# Fitting a nanobody to Cas2

This site on Cas2, a bacterial CRISPR-associated endoribonuclease, poses a problem of mixed chemistry. Its strands carry hydrophobic side chains, while nearby loops and helices carry charges. A nanobody has to cover the first without leaving the second buried and unpaired.

Target: MSTRGWYLVAYDVRDDARLRRTAKLLEGYGERVQYSVFRCHLSTREEEKLRWDLTRLLVKEDGWLIVPVCESCIKRLRKRDTRAAWPEDPPGHVII

Starting nanobody: EVQLVESGGGLVQAGGSLRLSCVASGILSSKYGMAWYRQPPGNERDWVATIVSGLTIYADSVKGRFTVSRDNAKNTLYLQMNSLEPEDTATYYCWDDQRQIWGQGTLVTVSS

Here is the predicted structure of the unmutated complex.
């Protein structure tokens, strides 16, 4: 099916270059909700491709997961302060 | 091959505390992404908390009351639940993302 679901993607990447590439990869799949955390609306095939892409990009020192979450959970996850950019939003270099 | 077994559920009064355990039959790395979910009676399984290395993330409904942690020496994931409310009544499951497996679940019942 082409049915899409919501996923939480979180990671702990130990290298700045890999960290930047991981964030850039995930911007193609979804939107950041906090430091090292994205929400993504994916089909099963897209989730499998993202998992494959992360497996190829990251090394054994890095940690990550992709977990399905319900729509209400995703909405509540992003609620801190709606006016502010996330603290780790790229000033150009630190996260990306 | 690898199994997850939750324990620590039970009946508790509102305002009380419980600590759930999820023991893996294989080696857990500190890098493995793991999560807790819960399924209230007659409802869908909802995400509760996630741990990836030292990063912890909580559903808004449990933030400040629940704490996820793990002890890699014991291959165990924990969920400390404080200030329990009747709405926390559910079967709690752990999830290992790398292996794509669920545990069997442990029932938590919170009475008023």
């Amino acid at each position: 099916m082409s049915t899409r679901g919501w996923y939480l993607v979180a990671y702990d990447v130990r290298d700045d270059a890999r960290l930047r590439r991981t964030a850039k990869l995930l911007e193609g799949y979804g939107e950041r909700v906090q430091y090292s955390v994205f929400r993504c609306h994916l089909s099963t095939r897209e989730e499998e491709k993202l998992r494959w892409d992360l497996t190829r990009l990251l090394v054994k020192e890095d940690g990550w997961l992709i977990v399905p979450v319900c729509e209400s959970c995703i909405k509540r996850l992003r609620k801190r302060d709606t006016r502010a950019a996330w603290p780790e939003d790229p000033p150009g270099h630190v996260i990306i | 091959e690898v199994q997850l077994v939750e324990s620590g559920g039970g009946l508790v009064q509102a305002g009380g505390s419980l600590r759930l355990s999820c023991v893996a039959s294989g080696i857990l790395s500190s890098k493995y992404g793991m999560a807790w979910y819960r399924q209230p009676p007659g409802n869908e399984r909802d995400w509760v908390a996630t741990i990836v290395s030292g990063l912890t993330i909580y559903a808004d409904s449990v933030k400040g009351r629940f704490t996820v942690s793990r002890d890699n020496a014991k291959n165990t994931l924990y969920l400390q639940m404080n200030s329990l409310e009747p709405e926390d009544t559910a079967t709690y499951y752990c999830w290992d993302d790398q292996r794509q497996i669920w545990g069997q679940g442990t029932l938590v019942t919170v009475s008023s």

Every structure and outcome here is computed, with no measurement behind it. Numbering is sequential along each chain and follows no antibody scheme. Each design applies its swaps to the incumbent, the best nanobody so far.

## Lys31Tyr/Trp95Tyr/Asp97Tyr

Judge this design: does predicted binding drop?

Result: Yes, sharply. In CDR3, Asp97 forms a salt bridge with target Arg51 and hydrogen-bonds to the target's Ile66 backbone. Tyr97 trades both for contact with target Val67. Tyr31 lies against target Gly63, Trp64 and Leu65, while Tyr95 finds no lasting partner. The whole pose shifts, so no single swap can be blamed.

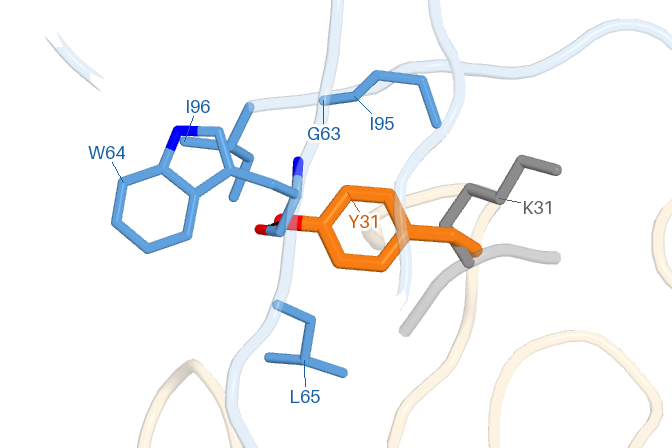
Lys31Tyr near target Gly63, Trp64 and Leu65, with the old binder laid onto the new pose (old side chain gray, new orange, target residues blue). The close-ups each come from a single predicted structure, whose polar contacts are dashed; the discussion ignores those that don't recur across predictions.

## Thr50Met/Ser53His/Asp97Tyr

Do these swaps help or harm modelled binding?

Result: They harm it greatly. In the incumbent's CDR2, Thr50 touches target Leu65 and Ser53 hydrogen-bonds to target Asp12. Both become bulkier, and position 97 again loses its charge. No reliable complex emerges, so the new contacts are unknown.

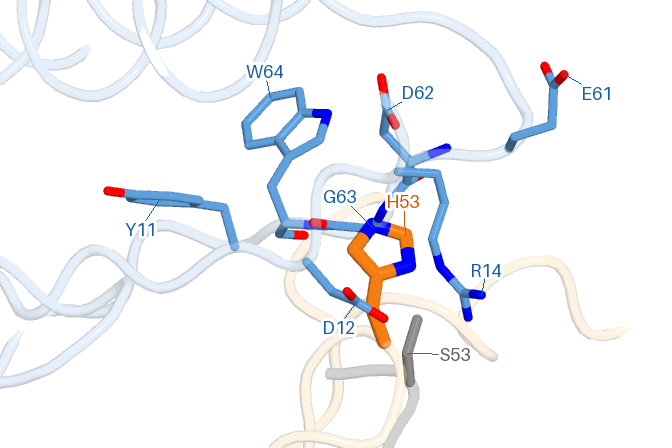
Ser53His laid onto the incumbent's pose, near target Asp12, Arg14 and Glu61.

## Gly33Gln/Ile57Thr/Asp97Ser

Is this bad news for predicted binding?

Result: Yes, very bad. The design has no dependable placement. Gly33 grazes target Trp64 and Leu65, where glutamine may not fit. Ile57 rests on target Leu8 and Val37, hydrophobic partners that threonine may suit less well. Serine also gives up the charge at 97.

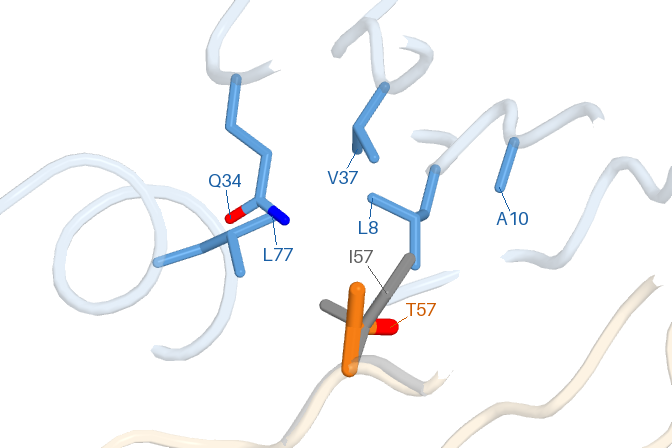
Ile57Thr laid onto the incumbent's pose, near target Leu8 and Val37.

## Lys31Thr/Asp97Gly

Does computed binding fall with this pair?

Result: No, it climbs, and this design becomes the incumbent. In CDR1, Thr31 keeps contact with target Glu61 and Asp62, adds Gly63, and removes a positive charge beside target Arg14. Gly97 gives up the salt bridge, but binder Trp95 now meets target Leu65 and Pro68. Less repulsion, a closer CDR3 fit or both could account for the gain.

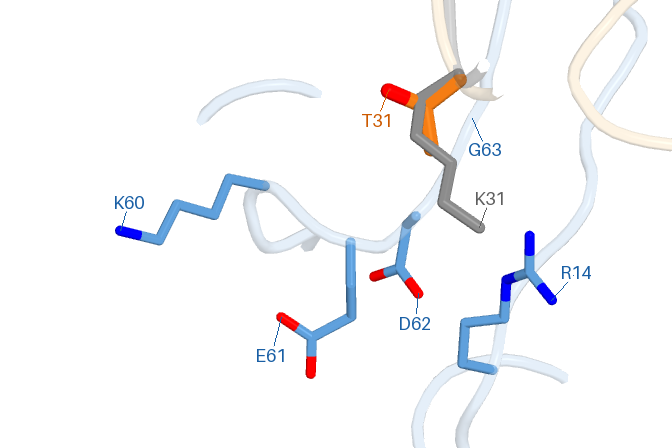
Lys31Thr beside target Arg14, Glu61, Asp62 and Gly63.

## Thr50Ile/Ser53Lys

Put plainly, does this help or harm predicted binding?

Result: It helps, and both swaps are carried forward. Ile50 touches target Val67 as threonine does, but with a wholly nonpolar side chain. Lys53 loses serine's hydrogen bond to target Asp12 yet lies along Asp12, Asp62 and Gly63, an acidic patch that plausibly welcomes its charge. The two contributions cannot be separated.

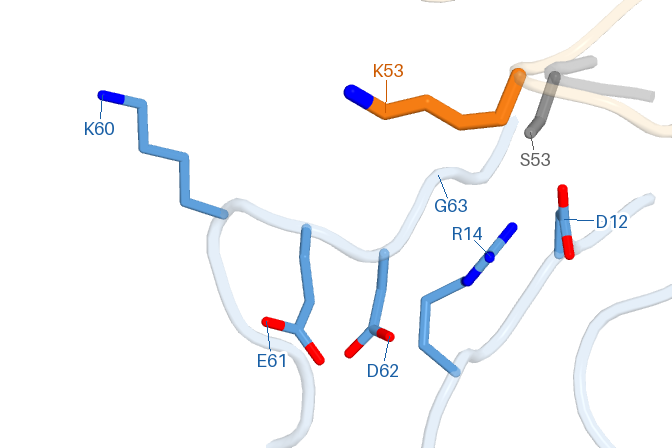
Ser53Lys beside target Asp12, Asp62 and Gly63.

## Leu28Ile/Leu55Phe

May we ask whether this spells trouble for modelled binding?

Result: Yes, it weakens. Position 28 in CDR1 has no stable target contact either way. Leu55 touches target Asp12, and Phe55 extends to target Tyr35, Ser36 and Val37. Binder Thr31 and Gly33 also gain backbone hydrogen bonds to target Trp64. These added contacts do not explain the loss.

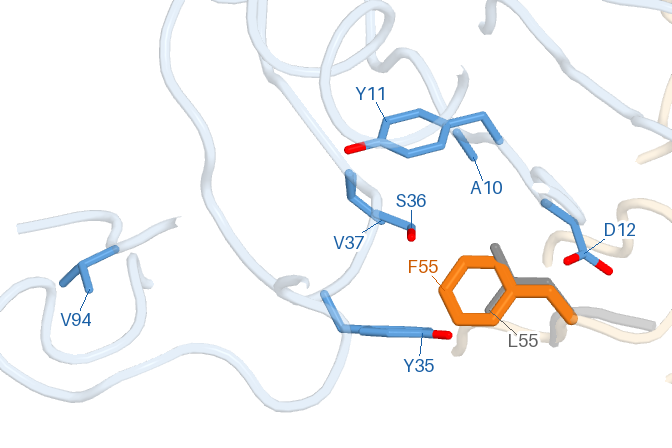
Leu55Phe near target Asp12, Tyr35, Ser36 and Val37.

## Gly33Gln/Ile57Tyr

Judge this pair: is binding expected to drop?

Result: Yes, steeply. The model cannot settle on a complex. In the incumbent, Gly33 skims target Leu65 and Ile57 rests against target Val37. Both replacements are larger, so crowding is a reasonable guess.

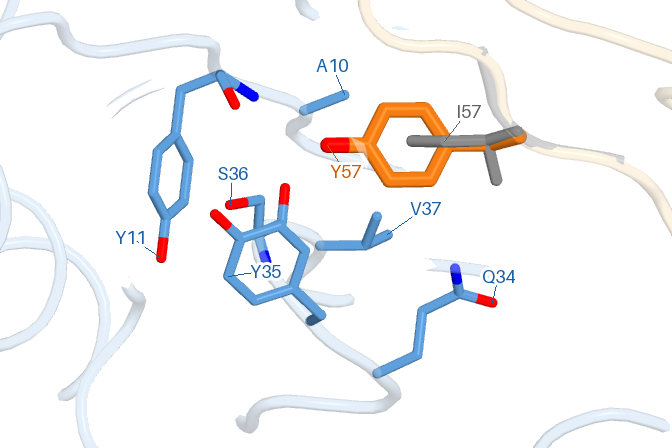
Ile57Tyr laid onto the incumbent's pose, near target Gln34 and Val37.

## Gly33Tyr/Val52Tyr

Do these tyrosines help or harm computed binding?

Result: They harm it badly. Val52 fits against target Ala10, Gly63 and Trp64, a surface that may leave little room for a ring. The same may hold for Gly33 beside target Leu65, though there is no trustworthy structure to confirm either idea.

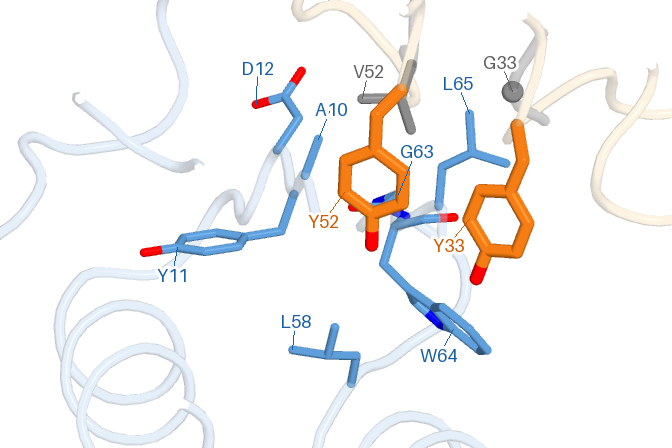
Gly33Tyr/Val52Tyr laid onto the incumbent's pose, near target Ala10, Gly63, Trp64 and Leu65.

## Ile50Leu/Ile57Leu/Gly97Glu

Are these swaps bad news for predicted affinity?

Result: Yes, it falls. Leu50 moves from target Val67 to Ala10 and Leu65, while Leu57 stays on target Val37. Glu97 restores the salt bridge to target Arg51, but framework Asp46 loses its own to target Arg76. Binder Tyr37 and Glu44 also let go of target Val67 and Cys70, respectively. The gain in CDR3 may come at the framework's expense.

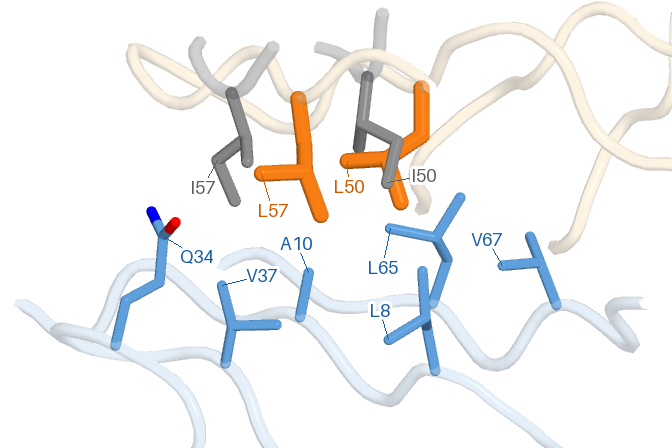
Ile50Leu/Ile57Leu near target Ala10, Val37, Leu65 and Val67.

## Lys53Asn/Thr56Ile

Does modelled binding drop here?

Result: No, it holds about steady, and the incumbent stays. Asn53 keeps contact with target Asp12 and trades Asp62 and Gly63 for a hydrogen bond to the target's Glu61 backbone. Neither residue at 56 engages the target steadily. A positive charge at 53 therefore seems dispensable.

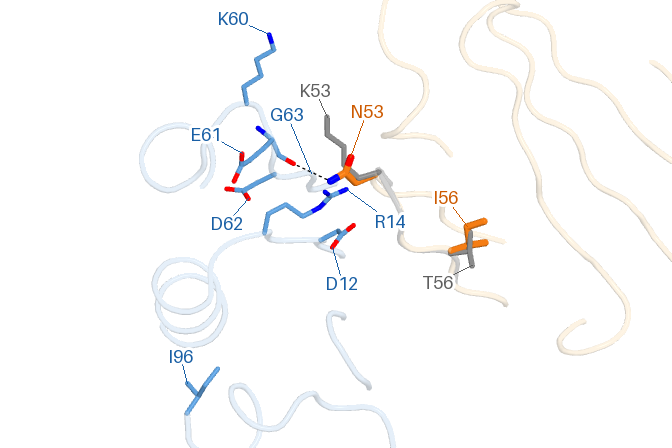
Lys53Asn/Thr56Ile with target Asp12, Glu61 and Asp62.

## Ile50Tyr/Ile57Thr/Gly97Tyr

Is predicted binding helped or harmed?

Result: Harmed, severely. No credible docking remains. Tyrosines may overfill the spaces where Ile50 meets target Val67 and Gly97 approaches target Leu65, while Thr57 offers target Val37 less nonpolar surface. Any of these could be responsible.

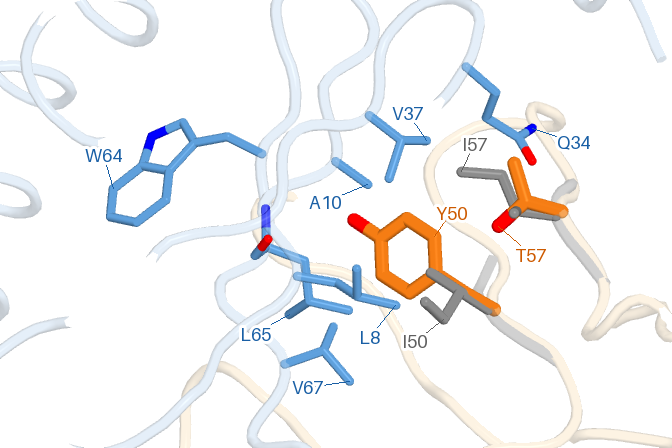
Ile50Tyr/Ile57Thr laid onto the incumbent's pose, near target Val37, Leu65 and Val67.

## Gly54Ser/Thr56Ala

Might this pair be bad news for computed binding?

Result: Neither good nor bad, so the incumbent stands. Ser54 keeps glycine's backbone hydrogen bond to target Asp12 and adds a side-chain bond, perhaps worth little more than the bonds to water it replaces. Position 56 still lacks a regular partner.

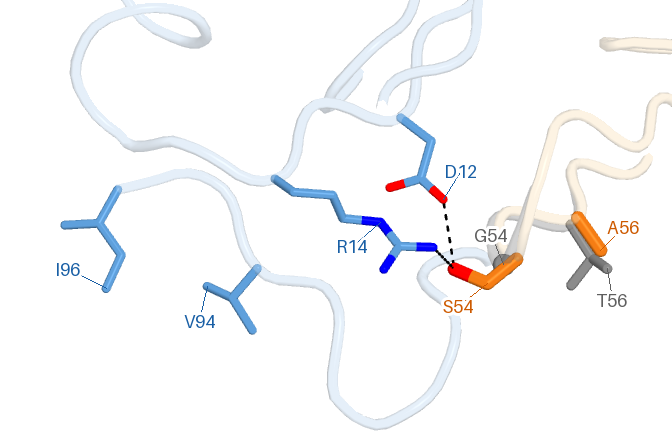
Gly54Ser/Thr56Ala with target Asp12 and Arg14.

## Met34Val/Gly97Leu

Judge this design: does predicted affinity fall?

Result: Yes, a long way. Met34 and Gly97 only brush target Leu65, and the new design cannot be placed reliably. Leucine may crowd the interface or restrict the CDR3 backbone. Position 34 usually points into a nanobody's core, so valine could also disturb the fold.

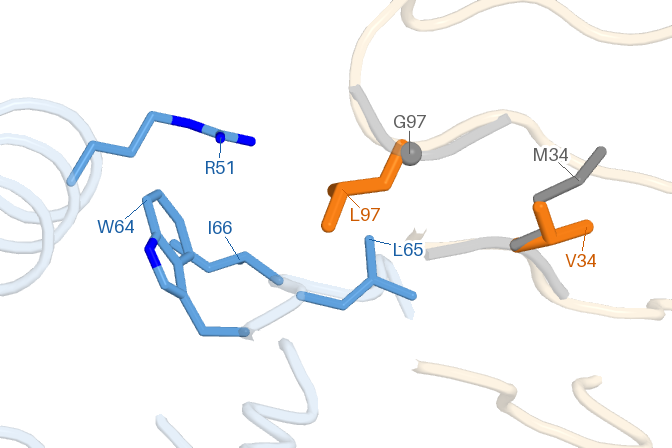
Met34Val/Gly97Leu laid onto the incumbent's pose, near target Arg51, Leu65 and Ile66.

## Leu55Ile/Gly97Ser

Do these swaps help or harm expected binding?

Result: They harm it. Ile55 keeps leucine's contact with target Asp12, and Ser97 meets target Leu65 more fully than glycine does. Backbone bonds from CDR1 to target Trp64 appear again. The contacts offer no clear cause for the decline.

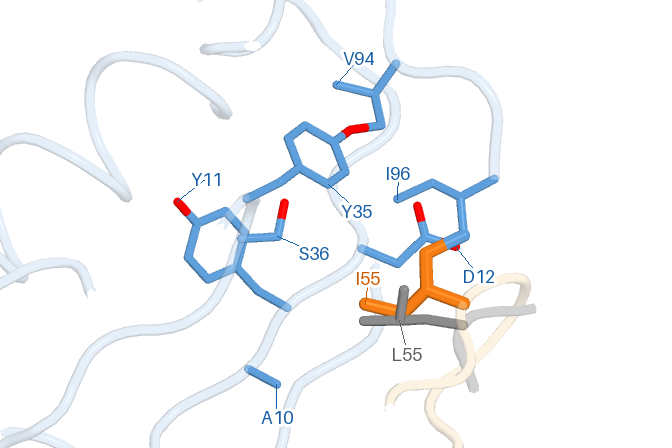
Leu55Ile near target Tyr11, Asp12 and Tyr35.

## Leu28Ile/Leu55Phe/Trp95Tyr

Is this combination bad news for modelled binding?

Result: No, it is good news, and this design becomes the incumbent. Trp95 spans target Leu65, Val67 and Pro68, whereas Tyr95 touches only Pro68. Binder Tyr37, Trp47 and Ile50 gain packing against target Pro68, Val67 and Leu65, respectively. Phe55 lies on target Tyr11 and Asp12, and Ile28 remains unengaged.

Leu28Ile/Leu55Phe alone loses to the same incumbent, so Trp95Tyr makes the difference in this background. Its smaller ring may let its neighbors settle closer.

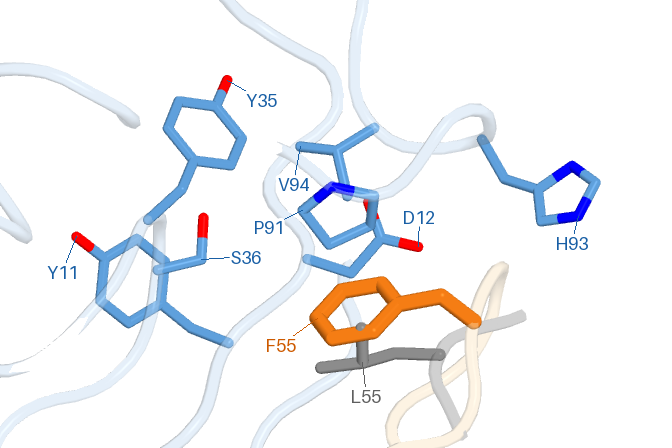
Leu55Phe near target Tyr11 and Asp12.

## Ala35Arg/Ile57Thr/Gln100Ile

Does computed binding drop with these swaps?

Result: Yes, heavily. No convincing complex is found. In CDR3, Gln100 hydrogen-bonds to target Glu47 and Arg51, which an isoleucine side chain cannot do. Arg35 puts bulk and charge where alanine skirts target Leu65, and Thr57 adds polarity near target Val37. Each is a plausible cause.

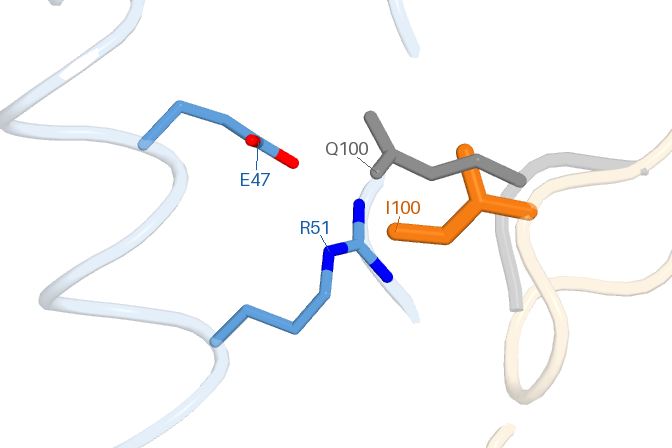
Gln100Ile laid onto the incumbent's pose, near target Glu47 and Arg51.

## What this target wants

The best design is Leu28Ile/Lys31Thr/Thr50Ile/Ser53Lys/Leu55Phe/Trp95Tyr/Asp97Gly. Its interface is confidently modelled, and it is predicted to bind far better than the start.

Final nanobody: EVQLVESGGGLVQAGGSLRLSCVASGIISSTYGMAWYRQPPGNERDWVAIIVKGFTIYADSVKGRFTVSRDNAKNTLYLQMNSLEPEDTATYYCYDGQRQIWGQGTLVTVSS

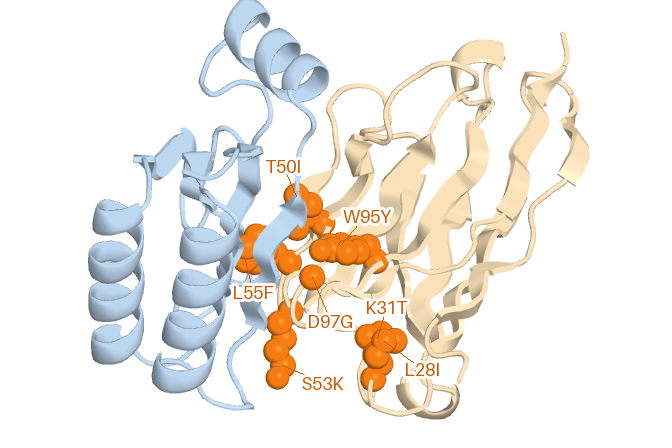
The final complex, with the target pale blue, the binder pale orange and side chains that differ from the start as orange spheres.

The predictions favor a closely fitted hydrophobic center. Binder Ile50 and Val52, with aromatic Tyr37, Trp47 and Tyr95, cover target Leu8, Ala10, Leu65, Val67 and Pro68. Phe55 joins them in a winning design only alongside Tyr95.

At the rim, they favor polar partners. Lysine or asparagine at 53 and the backbone at 54 face the acidic patch around target Asp12. Binder Asp46 pairs with target Arg76, and binder Gln98 and Gln100 bond to target Arg51. Neutral threonine at 31 is favored together with glycine at 97, whose backbone bonds to target Arg51 and Ile66.

The predictions disfavor designs with bulk at 33, 35 or 97, tyrosine at 50 or 52, or threonine at 57, although none of these swaps is tested alone. An added salt bridge or hydrogen bond does not guarantee better predicted binding, which seems to depend more on how the whole nanobody sits.